How can a nanobody cover the greasy side chains of a largely helical surface while also satisfying the charges scattered among them? That is the problem posed by this site on a plasmid stabilization system family protein.

Target sequence: MSKNNFCLTVQAEQDIKDIWLYIAKGNPKAAEKIANLFEQAFLKLAANPDIGSKREDLTDKPVRFWLVYSYYIIYNPKTKPLQILRVISSYRDIKNNYL

Starting nanobody: EVQLVESGGGVVQPGGSLRLSCAASGFTISNYWLYWYRQAAGIERELIAAIDTDEIRVYVDSVKGRFTISRDNSENTMYLQMNSLRAEDTGLYYCATRRFSSRQFSLSYWGQGTLVTVSS

Here is the predicted structure of the unmutated complex.
């Protein structure tokens, strides 16, 4: 694997661990699949930081949202390396206090 | 240089036991999610067990109750205890690691594999 131009916050890392463990209790193969999808998305966003949506209806913070399956990846598009802030279920009511 | 080296494979009769080891060098496993995969001839490599940084363990149904994954961070090594082995457990067993962390990038490392043959 080549070097990545993204980094995860402590909260984003915990988000991914929680999602993985939740899925893995019922289906370890699905948990591995979703982990791979997240990594592919992080690499894509690092290469194309502006493709996510600003979602000014949810927050006035300078972040963007990218949907993978049923999860939003929330990231700062202006950082180098790209900073992944949260990975949160799209079914949650996302508010400023999650950011 | 980063390496994962599996050992402990061999030939065993059905119902027997083996313990696989995966020794890491060039990095410290303590912050990595650890995995065992296996590959039977003509089949894609499949996940069979995983253990996270807090030692929460998960298994696919076909090995649950028979296999135990473990880690020893002080020896930089992970293990797979395989009991009640069956012919369908025959294959090449790989260890692997994955990290999602506050560092700049996420890496996966793989070993070369160790062969397990279950035959009468």
């Amino acid at each position: 694997m080549s070097k990545n131009n993204f980094c995860l916050t402590v909260q984003a890392e915990q988000d991914i661990k929680d999602i993985w463990l939740y899925i893995a209790k019922g289906n370890p193969k699905a948990a591995e699949k979703i982990a791979n999808l997240f990594e592919q998305a992080f690499l894509k966003l690092a290469a194309n930081p502006d493709i996510g949506s600003k979602r000014e209806d949810l927050t006035d913070k300078p972040v963007r949202f990218w949907l993978v399956y049923s999860y939003y990846i929330i990231y700062n598009p202006k950082t180098k390396p790209l900073q992944i802030l949260r990975v949160i279920s799209s079914y949650r009511d996302i508010k400023n206090n999650y950011l | 240089e980063v390496q994962l080296v599996e050992s402990g494979g061999g030939v065993v009769q059905p119902g027997g036991s083996l313990r696989l080891s995966c020794a890491a060098s060039g990095f410290t496993i303590s912050n990595y999610w650890l995995y065992w995969y296996r590959q039977a001839a003509g089949i894609e490599r499949e996940l069979i067990a995983a253990i996270d940084t807090d030692e929460i363990r998960v298994y696919v149904d076909s090995v649950k109750g028979r296999f135990t994954i473990s880690r020893d961070n002080s020896e930089n090594t992970m293990y797979l205890q395989m009991n009640s082995l069956r012919a369908e457990d025959t294959g090449l067993y790989y260890c692997a690691t994955r990290r999602f962390s506050s560092r700049q990038f996420s890496l996966s490392y793989w070993g070369q594999g160790t062969l397990v043959t279950v035959s009468s």

All structures and binding outcomes here are computed, not measured. Numbering runs sequentially along each chain, not by an antibody scheme. Mutations are always in the binder, and each mutant is built on and compared with the best design so far, called the reference.

## Mutant 1

Q: Does the W33Y/S101G mutant gain or lose affinity?

A: Neither; predicted affinity is about the same. In CDR1, tyrosine lies against target K17 and W20 as tryptophan does. In CDR3, position 101 only grazes target L8 and E13 either way. The start remains the reference.

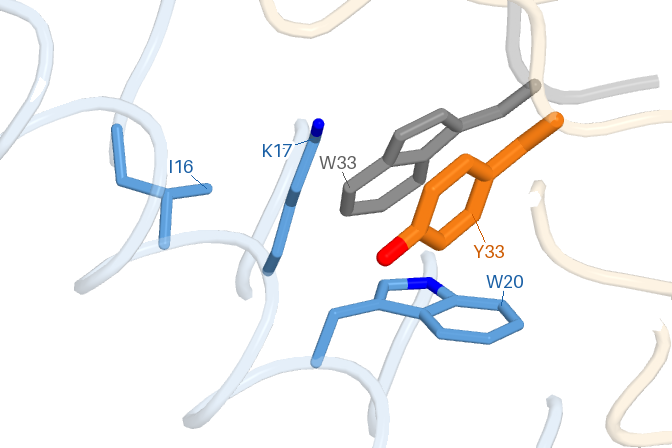
W33Y near target I16, K17 and W20, with the old side chain gray, the new one orange and target residues blue. Here and below, any dashes link polar atoms that lie close in one sampled model; a bond that most other predictions lack is treated as absent in the text.

## Mutant 2

Q: Do Y35V and F100S strengthen or weaken the complex?

A: They weaken the modelled complex. In the reference, Y35 in CDR1 rests on target W20, and F100 in CDR3 on target I16. The mutant cannot be placed reliably; removing both rings plausibly costs hydrophobic contact.

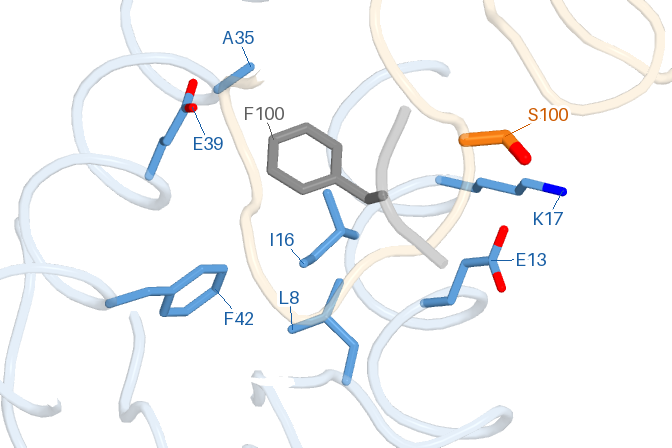
F100S laid onto the reference pose, near target L8, I16, A35 and F42.

## Mutant 3

Q: Is A50S with T53S enhancing, neutral or detrimental?

A: Detrimental to predicted affinity. Both sit in CDR2, where A50 meets target W20 and T53 brushes target K17. A hydroxyl may suit the tryptophan contact poorly, but no dependable pose emerges and neither mutation is isolated.

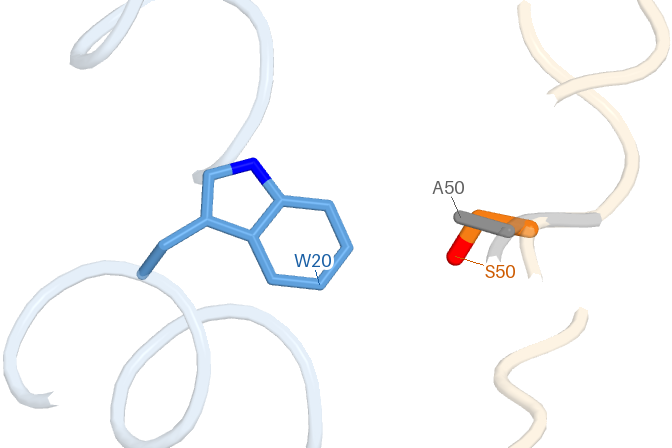
A50S beside target W20.

## Mutant 4

Q: Gain, loss or no change from S101N?

A: A predicted loss. Serine makes only glancing contact with target L8 and E13, and the mutant's placement is uncertain. Asparagine may be too bulky for this part of CDR3.

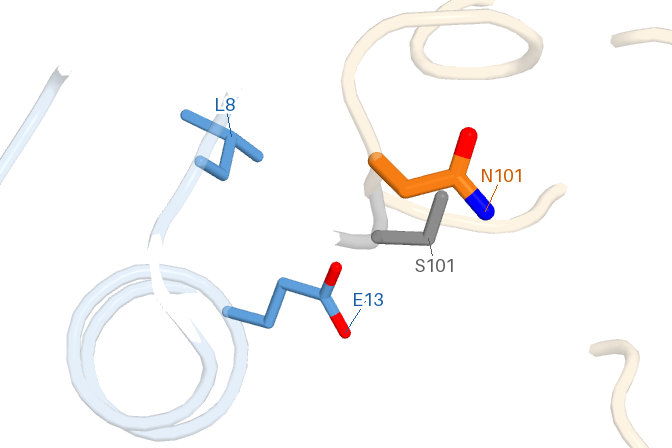
S101N near target L8 and E13.

## Mutant 5

Q: Following Q104F, how does the binder compare with the reference?

A: It is predicted to bind worse. Q104 in CDR3 has no consistent partner, and phenylalanine scarcely reaches target M1 and N4. Binder Y37 and L47 gain contacts with target E32, so the contacts do not explain the decline.

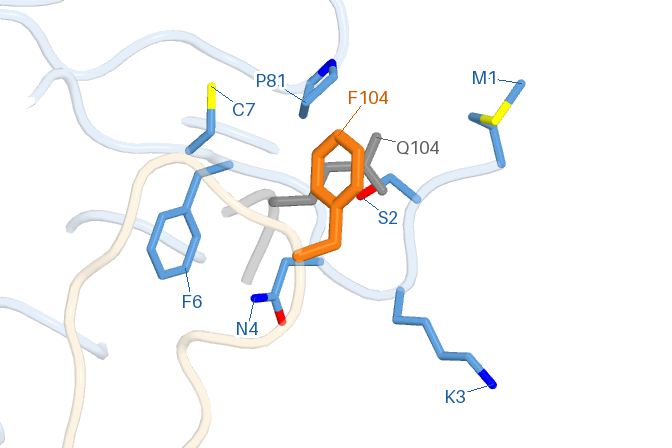
Q104F near target M1, N4, F6, C7 and P81.

## Mutant 6

Q: Any binding benefit from R98S?

A: None; it is a predicted liability. R98 in CDR3 forms a salt bridge with target E32, which short, neutral serine cannot reproduce. That is the likely cost, although the mutant has no trustworthy pose.

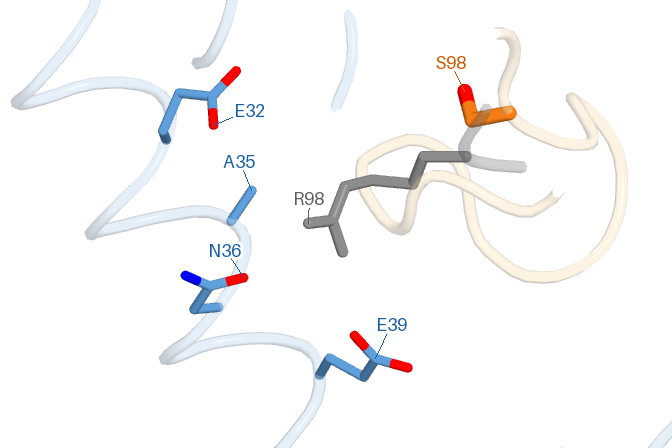
R98S near target E32, A35, N36 and E39.

## Mutant 7

Q: Does the D52L mutant gain or lose affinity?

A: It gains predicted affinity. The CDR2 aspartate hardly meets target L21, whereas leucine nestles against target K17, W20 and L21. A nonpolar side chain probably suits this patch, which includes lysine's hydrocarbon stem. Binder D54 also gains a salt bridge with target K17, and binder Y35 settles against target E32. This becomes the reference.

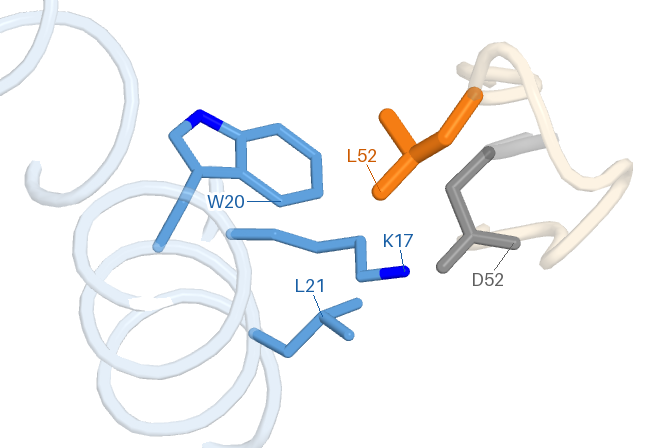
D52L beside target K17, W20 and L21.

## Mutant 8

Q: Do F100V and R103S strengthen or weaken the complex?

A: They strengthen the modelled complex. In the reference, F100 contacts target L8, I16, A35 and F42; valine has no lasting contact. Position 103 trades packing against target P81 for light contact with target N4, F6 and C7, and binder L107 gains a backbone hydrogen bond to target E39. CDR3 may be settling into a better arrangement. Both mutations carry forward.

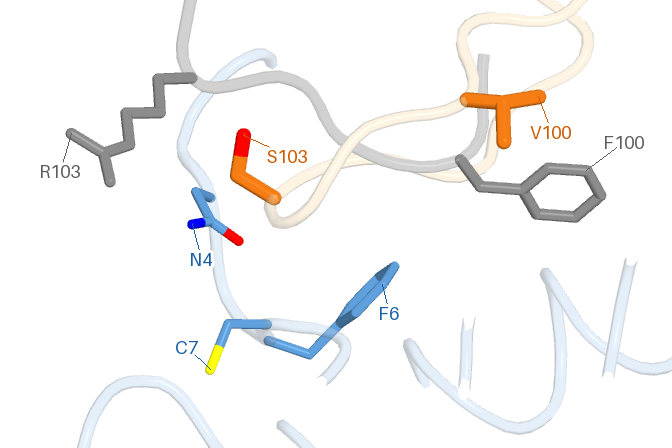
F100V and R103S near target N4, F6 and C7, with the old binder laid onto the new pose.

## Mutant 9

Q: Is D54I with S102I enhancing, neutral or detrimental?

A: Strongly detrimental in the prediction. Isoleucine cannot keep D54's salt bridge to target K17. S102 hydrogen-bonds through its backbone to target L8 and E13, and a branched side chain might distort that stretch of CDR3. Without a reliable pose, both explanations are tentative.

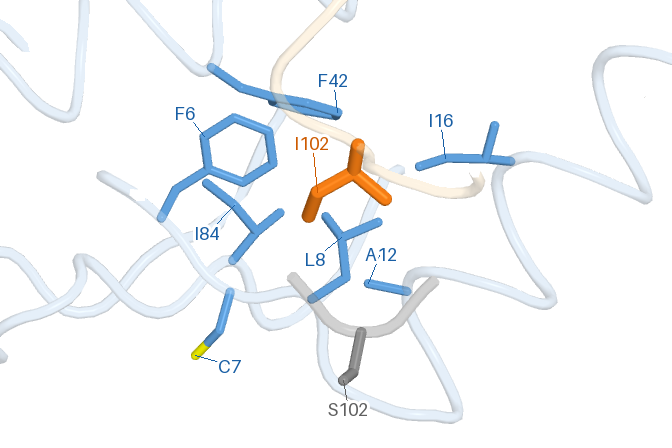
S102I laid onto the reference pose, near target F6, C7, L8 and I16.

## Mutant 10

Q: Gain, loss or no change from Y35W with R98M?

A: A large predicted loss. Y35 hydrogen-bonds to target E32, while tryptophan finds no steady partner. R98 pairs with target E32 and E39, lies against A35 and hydrogen-bonds to N36; methionine merely skims target W20 and A35. Binder Y37 picks up a hydrogen bond to target E32, but binder L107 loses its bond to target E39. Dismantling this polar network is the probable cost.

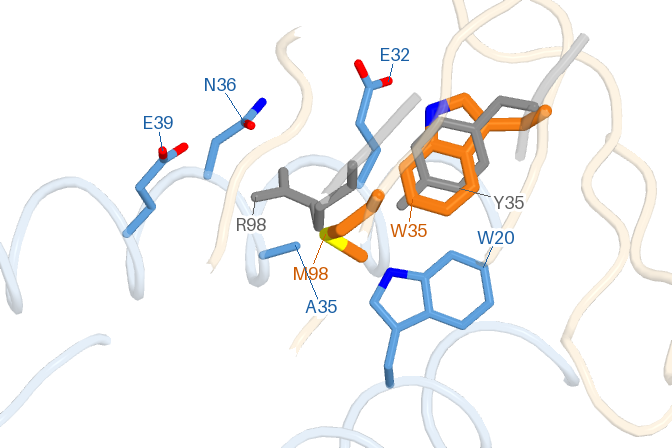
R98M and Y35W near target W20, E32, A35, N36 and E39.

## Mutant 11

Q: Following S101G alone, how does the binder compare with the reference?

A: It is predicted to bind better. Glycine itself only grazes target E13, but backbone pairing with target L8 passes from binder S102 to S103, which also packs against target C7. Framework E46 gains a salt bridge with target K29. Glycine's flexibility may permit the loop adjustment; in mutant 1, W33Y or the different CDR3 may have hidden any benefit. S101G is kept.

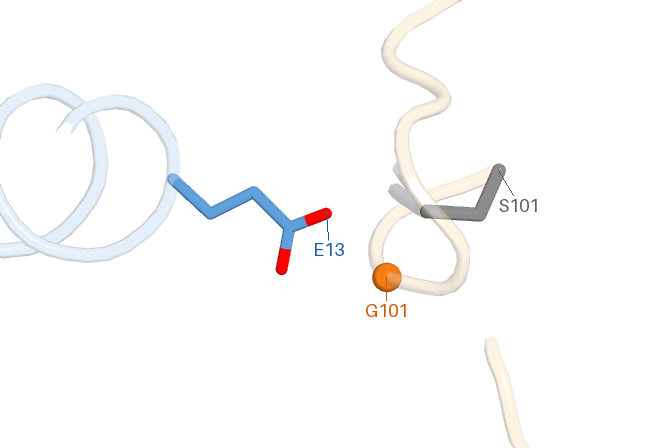
S101G near target E13.

## Mutant 12

Q: Any binding benefit from Y35K with F105L?

A: None; the pair is a severe predicted liability. Lysine replaces tyrosine's hydrogen bond to target E32 with a salt bridge. However, F105 in CDR3 covers target L8, I16, A35, E39 and F42, and leucine holds none of these as the pose shifts. The new charge pair apparently cannot offset the lost packing.

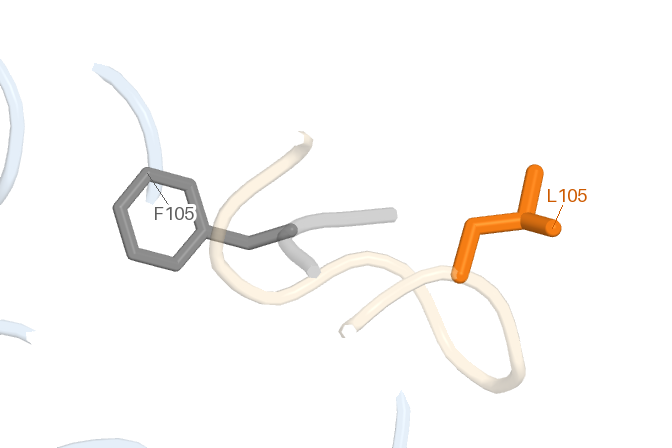
F105L, with the old binder laid onto the new pose and no target residue close enough to draw.

## Mutant 13

Q: Does the Y59V/R98K mutant gain or lose affinity?

A: Predicted affinity falls sharply. Y59 in CDR2 only brushes target P28, while R98 engages target E32, A35, N36 and E39. Lysine keeps the charge but lacks arginine's broad hydrogen-bonding head. That may matter, though the pose is uncertain and Y59V could contribute.

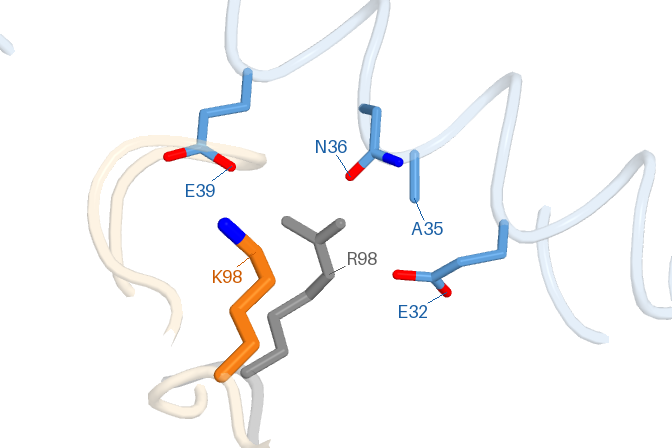
R98K laid onto the reference pose, near target E32, A35, N36 and E39.

## Mutant 14

Q: Does W33F strengthen or weaken the complex?

A: It greatly weakens the modelled complex. Both rings lie against target K17 and W20, so local contacts do not explain this. Elsewhere, binder F105 reaches target F6, but binder S103 loses its packing with target C7 and hydrogen bonds to L8, suggesting an indirect effect on CDR3.

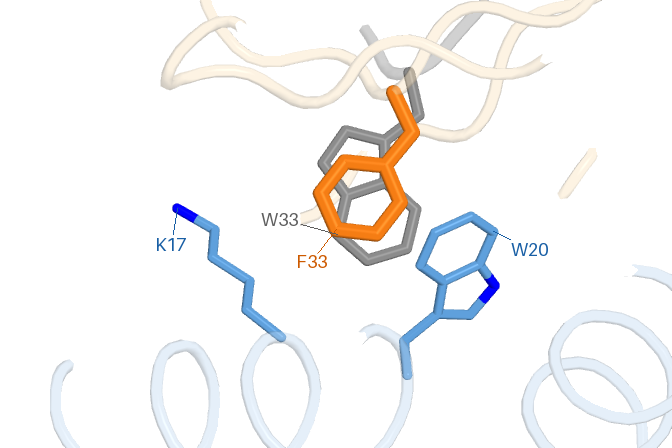
W33F beside target K17 and W20.

## Mutant 15

Q: Is S103G with F105W enhancing, neutral or detrimental?

A: Enhancing, by prediction. Tryptophan keeps phenylalanine's contacts and adds a hydrogen bond to the backbone of target A35, which its ring NH makes possible. G103 gives up serine's side-chain contacts but retains backbone bonds to target L8 and E13, and binder S102 gains one to E13. Neither mutation can be credited alone, and both are kept.

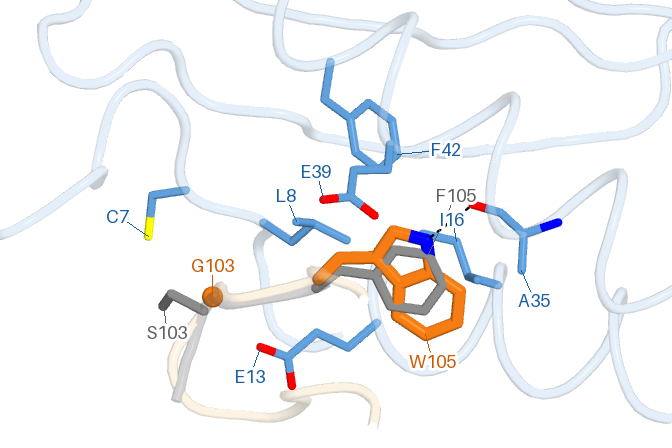
F105W and S103G near target L8, E13, I16, A35, E39 and F42.

## Mutant 16

Q: Gain, loss or no change from G101T with S106G?

A: A predicted loss. Glycine removes S106's hydrogen bond to target E39. T101 still only skims target E13, but backbone pairing with target L8 reverts from binder G103 to S102, and binder W105 loses its bond to target A35. Threonine may restrict the loop.

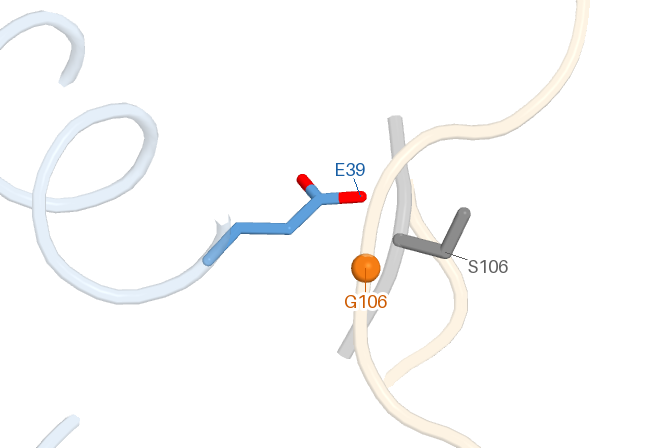
S106G beside target E39.

## The resulting design

Mutant 15 is the overall best, with predicted binding far better than the start. It carries D52L, F100V, S101G, R103G (by way of serine) and F105W.

Final sequence: EVQLVESGGGVVQPGGSLRLSCAASGFTISNYWLYWYRQAAGIERELIAAILTDEIRVYVDSVKGRFTISRDNSENTMYLQMNSLRAEDTGLYYCATRRVGSGQWSLSYWGQGTLVTVSS

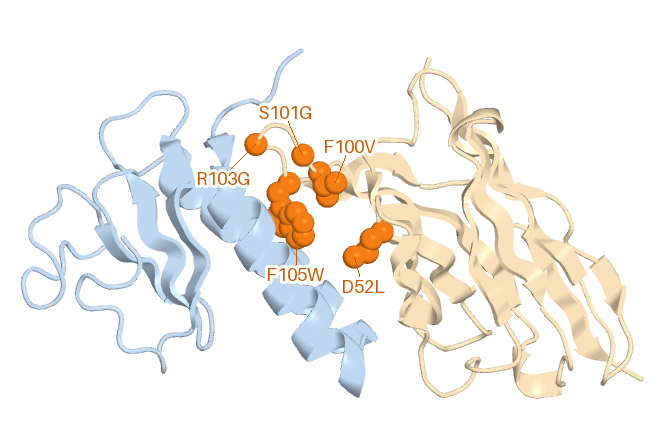
The whole final complex, with the target pale blue, the binder pale orange and side chains that differ from the start as orange spheres.

## What this target wants

The predictions favor hydrophobic cover in two places. Around target K17, W20 and L21, they favor binder W33, L52 and a small A50, with D54 pairing with the lysine. Over target L8, I16, A35 and F42, they favor a large aromatic at binder 105, tryptophan in the best design.

Target E32 and E39 suit binder R98, supported by hydroxyls from Y35 and S106. Glycine at binder 101 appears to help the CDR3 backbone bond to target L8 and E13. Binder E46, L47, V58 and V60 complete the rim around target P28 and K29.

The predictions argue against phenylalanine at binder 33 or 104, larger side chains at 101, and replacing R98. On the less certain evidence of paired mutations, they also discourage shrinking 105 or replacing Y35, A50, D54, S102 or S106.